# Antibody contacts on Probable head completion protein 1

The surface this antibody Fv covers on Probable head completion protein 1 consists of several strands and a neighbouring stretch of loop, with hydrophobic side chains flanked by lysines and other polar groups. All structures here are predicted, and the binding outcomes are computed from them rather than measured.

Target: MIFSQVTLQVEKTVKKKNGAEDNVIKPITLPAVKQRISQSRLDEFSMIGLGKNVRYELNGIGEMEDLIFNYFLDEKGETFKRTTWERNPKNNKMILEGLVSNGI

Starting design: VH: EVQLVESGAEVKKPGSSVKVSCKASGDSINNYAFSWVRQAPGQGLEWMGGILPIFDLTNYAQKFQGRVTITADESTSTAYMELSSLRSEDTAVYYCARGPDIDKNTPKPKFYLEVWGQGTTVTVSS VL: QSALTQPASVSGSLGQSVTISCTGSSSIIGGYSSVSWYQQHPGKAPNLMIYDSNRASGVSNRFSGSKSGNTASLTISGLQAEDEADYYCSSAEDLLTYVFGGGTKLTVL

Numbering is sequential along each chain, and binder residues are marked VH or VL. The starting design is the first running best.

## Around the target's Ile61 loop

Problem 1. VH Asn31 hydrogen-bonds to target Lys26, and VH Leu57 lies along target Ile61 through Met64. Is VH Asn31→Phe + VH Leu57→Phe predicted to bind more tightly or more loosely than the running best?

Solution. Far more loosely. No reliable pose emerges. The rings may crowd the interface, but neither swap can be blamed alone.

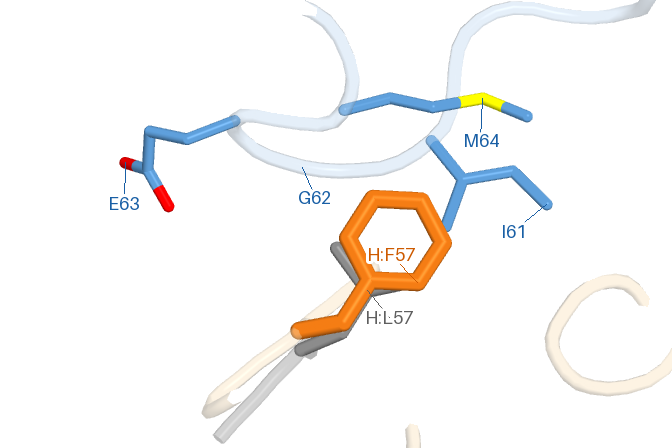
VH Leu57→Phe beside target Ile61 through Met64, with the old side chain gray, the new one orange and the target's residues blue. Here and below, any dashes link polar atoms that lie close in one sampled model; the discussion ignores those that don't recur across predictions.

Problem 2. VL Leu96 rests against target Ile61. Is VL Leu96→Asn expected to bind worse?

Solution. Yes, worse. Its placement is uncertain, but a polar amide probably makes a poor partner for isoleucine.

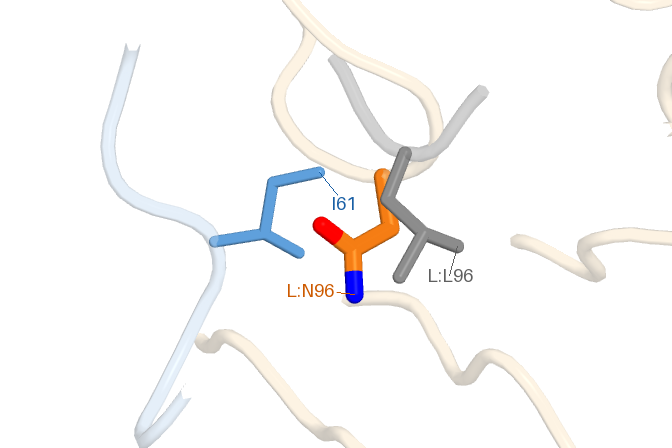
VL Leu96→Asn beside target Ile61.

## The target's strands and adjoining loop

Problem 3. VH Asn105 grazes target Thr29. VL Tyr32 contacts target Phe3, Ser4 and Pro31, hydrogen-bonding to the Phe3 backbone. What is the expected binding outcome of VH Asn105→Val + VL Tyr32→His?

Solution. Likely comparable, so the running best stays. The valine makes no lasting contact, while the histidine keeps target Phe3 and Pro31 and bonds to the Ser4 backbone, suggesting that the smaller ring can stand in. Elsewhere, contact grows at target Leu30 and shrinks at Lys26.

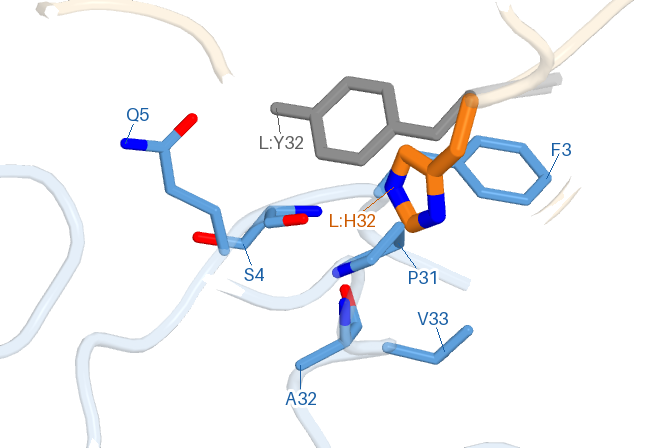
VL Tyr32→His with target Phe3, Ser4 and Pro31.

Problem 4. VH Leu57 covers the target's Ile61 loop, VH Thr106 brushes target Thr7 and Thr29, and VL Glu93 hydrogen-bonds to target Asn59. Weaker or stronger in prediction: VH Leu57→Asp + VH Thr106→Asn + VL Glu93→Met?

Solution. Much weaker, with no dependable pose. Placing a carboxylate near target Ile61 and Glu63 is one plausible cost among the three swaps.

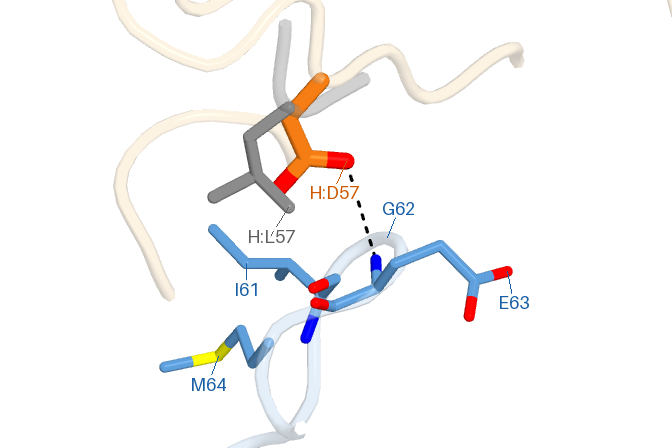
VH Leu57→Asp beside target Ile61 through Met64.

Problem 5. VL Leu95 lightly touches target Leu30 and Ile61. Is VL Leu95→Ile modelled as a tighter or a looser binder?

Solution. Tighter, and it becomes the running best. The isoleucine skims target Ile28, Leu30 and Ile61, while VH Asn31 and VH Asp103 lose their bonds to target Lys26. Branching nearer the backbone may suit this hydrophobic patch, though such light contacts hardly explain the gain.

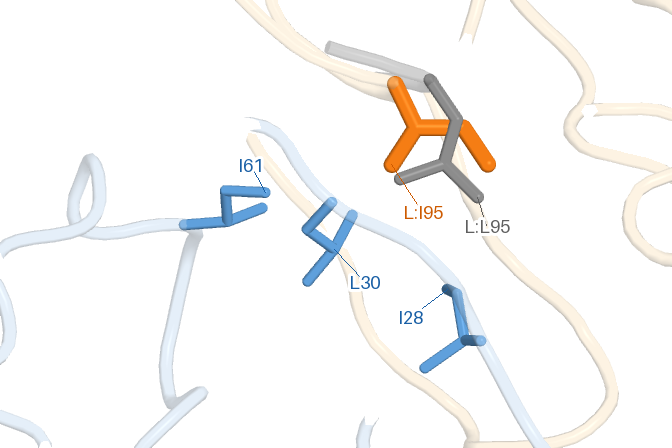
VL Leu95→Ile with target Ile28, Leu30 and Ile61.

Problem 6. VH Leu57 meets target Ile61 through Glu63, and VL Asp94 also touches that Ile61. Is VH Leu57→Tyr + VL Asp94→Asn predicted to bind worse?

Solution. Yes, far worse. The candidate cannot be placed with confidence. Added bulk, lost charge or both could be responsible.

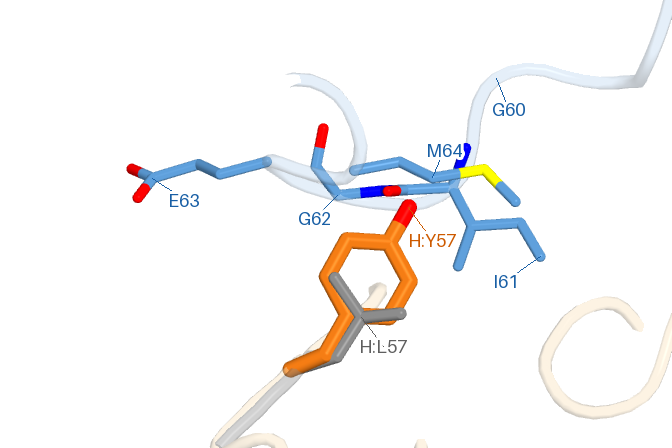
VH Leu57→Tyr laid onto the earlier design's pose, with target Gly60 through Met64.

## VL loops facing target Phe3 and Asn59

Problem 7. VL Gly31 just reaches target Phe3. What binding outcome is expected of VL Gly31→Arg?

Solution. Likely impaired. The arginine finds no steady partner, and VL Tyr32 loses its packing against target Pro31. Replacing flexible glycine may disturb CDR-L1.

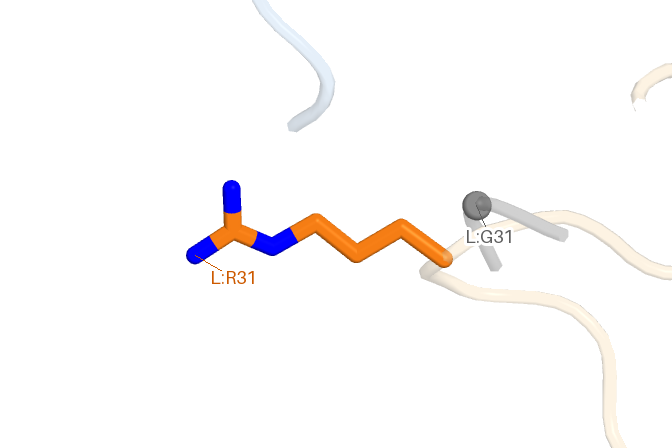
VL Gly31→Arg, with the old binder laid onto the new pose and no target residue close enough to draw.

Problem 8. VH Asn105 has no stable target contact, VL Gly31 grazes target Phe3, and VL Glu93 makes a backbone hydrogen bond with target Asn59. Weaker or stronger in prediction: VH Asn105→Gln + VL Gly31→Arg + VL Glu93→Pro?

Solution. Stronger, and all three swaps carry forward. The glutamine brushes target Thr29, the proline brushes target Pro31 and Asn59, and the arginine remains unengaged. VL Asp94 gains packing against target Pro31 and Asn59, as does VH Ile54 against target Lys12. Proline may hold CDR-L3 in a useful shape, but its effect is not isolated. Since the arginine hurt alone, its companions probably offset or alter its effect.

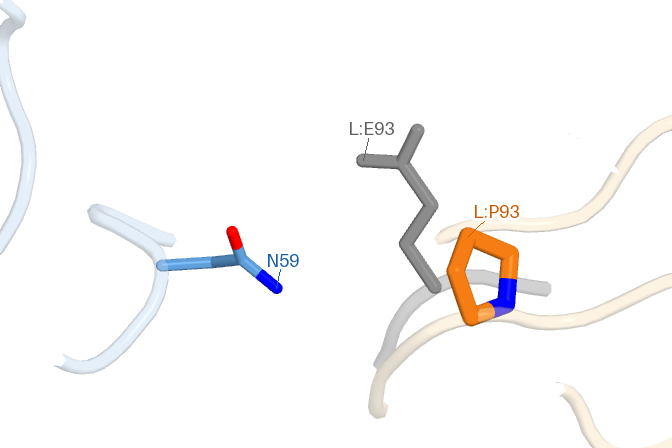
VL Glu93→Pro beside target Asn59.

Problem 9. VL Asp94 now sits against target Pro31, Asn59 and Ile61, hydrogen-bonding to that asparagine. Is VL Asp94→Lys predicted to be a tighter or a looser binder?

Solution. Far looser, without a trustworthy pose. A long, positive side chain probably cannot reproduce aspartate's compact fit and hydrogen bond.

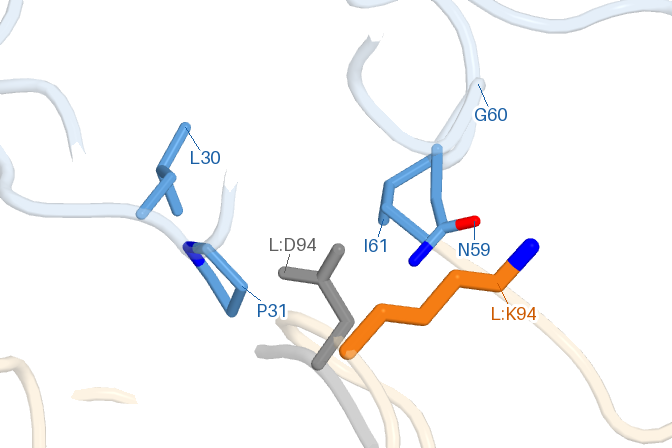
VL Asp94→Lys laid onto the earlier design's pose, with target Pro31, Asn59 and Ile61.

## The surface under CDR-H2 and CDR-L3

Problem 10. VH Phe55 nestles among target Val10, Lys12, Lys26, Ile28 and Leu67, while VH Leu57 and VL Leu96 meet the target's Ile61 loop. Is VH Phe55→Arg + VH Leu57→Phe + VL Leu96→Phe expected to bind worse?

Solution. Yes, much worse, and no clear pose forms. Arginine may be repelled by the lysines, and the new rings may not fit, but these effects cannot be separated.

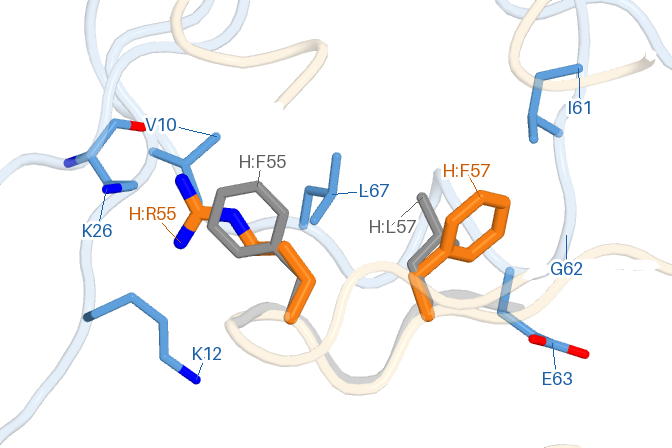
VH Phe55→Arg + VH Leu57→Phe laid onto the earlier design's pose, with target Val10, Lys12, Lys26, Ile61 and Leu67.

Problem 11. VH Ile54 contacts target Lys12 and Lys26, with a backbone hydrogen bond to the former. VH Leu57 and VH Asn59 lie on the target's Ile61 loop. What is the expected binding outcome of VH Ile54→Asp + VH Leu57→Val + VH Asn59→Ser?

Solution. Likely greatly impaired, with an unresolved pose. Together, the smaller side chains probably give up more packing than a new charge near the lysines can repay.

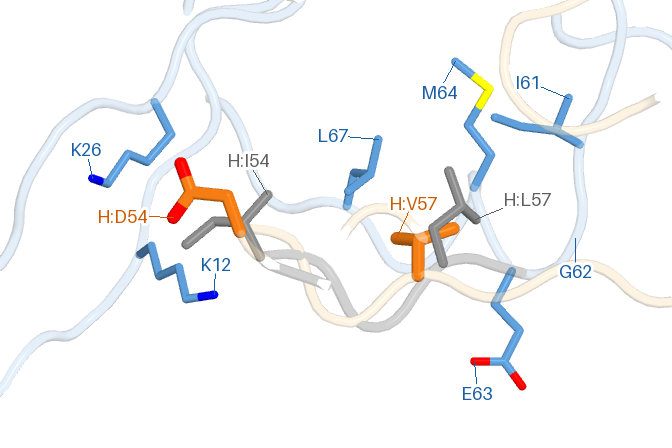
VH Ile54→Asp + VH Leu57→Val with target Lys12, Lys26 and Ile61 through Met64.

Problem 12. VL Leu96 still leans on target Ile61. Weaker or stronger in prediction: VL Leu96→Ile?

Solution. Much weaker. The isoleucine keeps that contact, but VH Asn59 loses target Ile61, and VL Asp94 loses its bond and packing with target Asn59. Altered branching seems to unsettle the neighbours despite similar hydrophobicity.

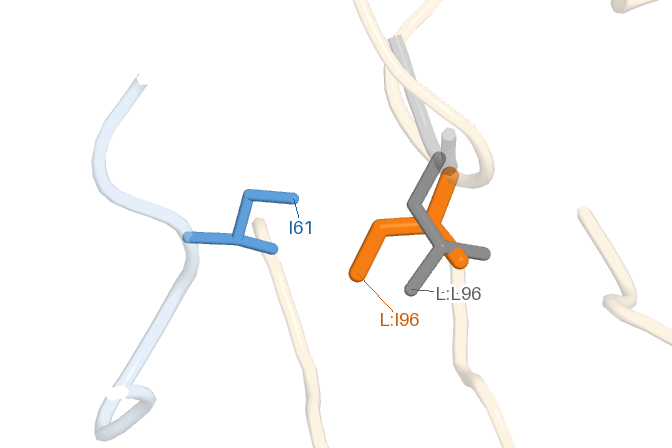
VL Leu96→Ile beside target Ile61.

## CDR-H3, CDR-L3 and the target's strands

Problem 13. VH Asp103 skims target Lys26 and Pro27, and VH Pro107 skims target Gln5. Is VH Asp103→Glu + VH Pro107→His modelled as a tighter or a looser binder?

Solution. Tighter, making this candidate the running best. The glutamate only grazes target Pro27, and the histidine target Gln5. VH Thr106 and VH Lys108 gain backbone hydrogen bonds to target Gln5, while some packing at target Lys12 and Pro31 disappears. The pair may let CDR-H3 settle more favorably against the strand.

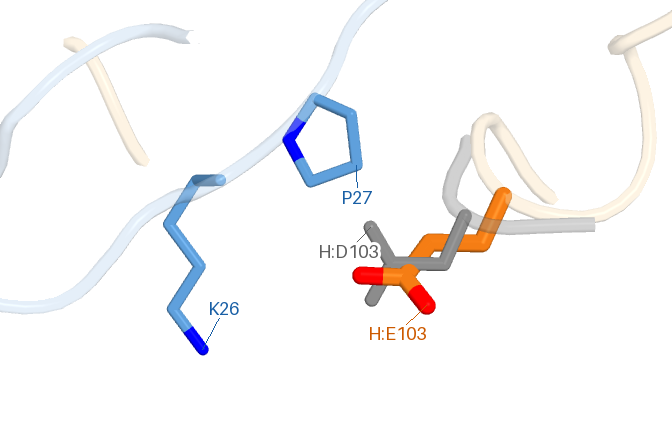
VH Asp103→Glu with target Lys26 and Pro27.

Problem 14. VH Phe55 covers target Val10, Lys26, Ile28 and Leu67, VH Phe111 meets target Pro31, and VL Asp94 engages target Asn59 and Ile61. Is VH Phe55→Ala + VH Phe111→Thr + VL Asp94→Ser predicted to bind worse?

Solution. Yes, far worse, with no convincing pose. Losing two rings and a carboxylate probably strips several patches of contact at once.

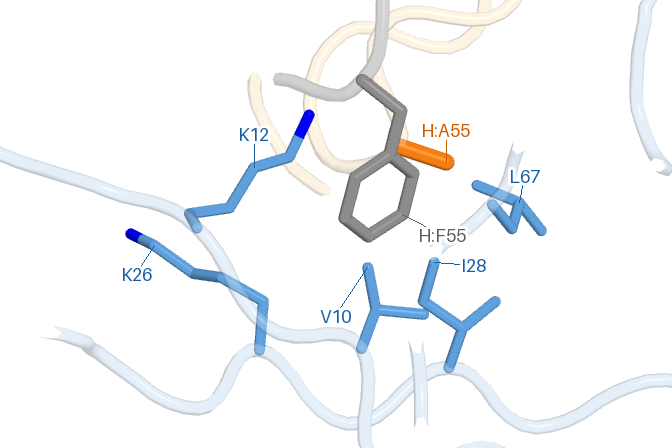
VH Phe55→Ala with target Val10, Lys12, Lys26, Ile28 and Leu67.

Problem 15. VL Asp94 hydrogen-bonds to target Asn59 and presses against target Ile61. What binding outcome is expected of VL Asp94→Gly?

Solution. Likely impaired. The pose shifts, leaving the glycine brushing target Thr29 through Pro31. CDR-H2 gains contacts with target Lys12, Ile28 and Gly62 but loses Glu63, and both CDR-H3 backbone bonds to target Gln5 vanish. The aspartate may therefore help orient the whole Fv.

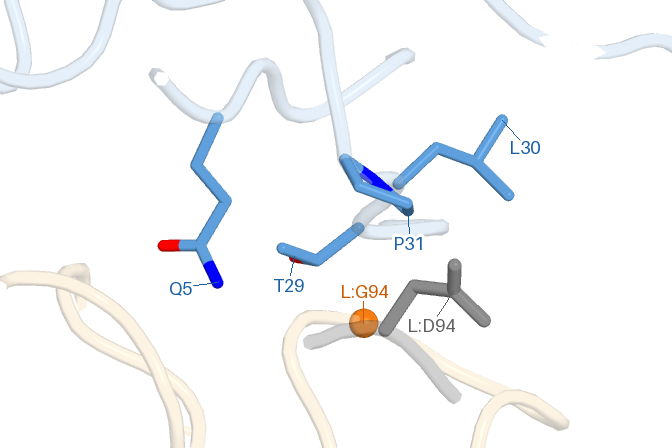
VL Asp94→Gly, with the old binder laid onto the new pose, near target Gln5 and Thr29 through Pro31.

## The whole interface

Candidate 13 is the best overall, with far better predicted binding than the start. It carries VH Asp103→Glu + VH Asn105→Gln + VH Pro107→His + VL Gly31→Arg + VL Glu93→Pro + VL Leu95→Ile.

Final design: VH: EVQLVESGAEVKKPGSSVKVSCKASGDSINNYAFSWVRQAPGQGLEWMGGILPIFDLTNYAQKFQGRVTITADESTSTAYMELSSLRSEDTAVYYCARGPDIEKQTHKPKFYLEVWGQGTTVTVSS VL: QSALTQPASVSGSLGQSVTISCTGSSSIIGRYSSVSWYQQHPGKAPNLMIYDSNRASGVSNRFSGSKSGNTASLTISGLQAEDEADYYCSSAPDILTYVFGGGTKLTVL

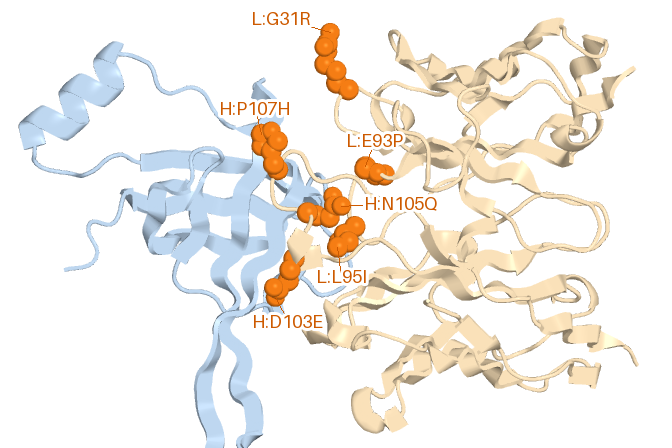
The final complex, with the target pale blue, the binder pale orange and side chains that differ from the start as orange spheres.

The predictions favor a largely hydrophobic CDR-H2: VH Ile54 against target Lys12 and Lys26, aromatic VH Phe55 over target Val10, Ile28 and Leu67, and VH Leu57 along the target's Ile61 loop, where VH Asn59 adds a hydrogen bond. In CDR-H3, they favor backbone bonds to target Gln5, with the rings of VH Pro109 and VH Phe111 on target Thr29 and Pro31 respectively.

On the VL side, they favor short, acidic VL Asp94 at target Asn59, branched VL Ile95 at target Leu30, and keeping VL Leu96. VL Tyr32 covers target Phe3, joined in the final model by VL Arg31.

The predictions argue against lysine or glycine at VL 94, asparagine or isoleucine at VL 96, and VL Gly31→Arg on its own. Replacing VH Phe55 or VH Leu57 also looks risky, although those swaps always came with others.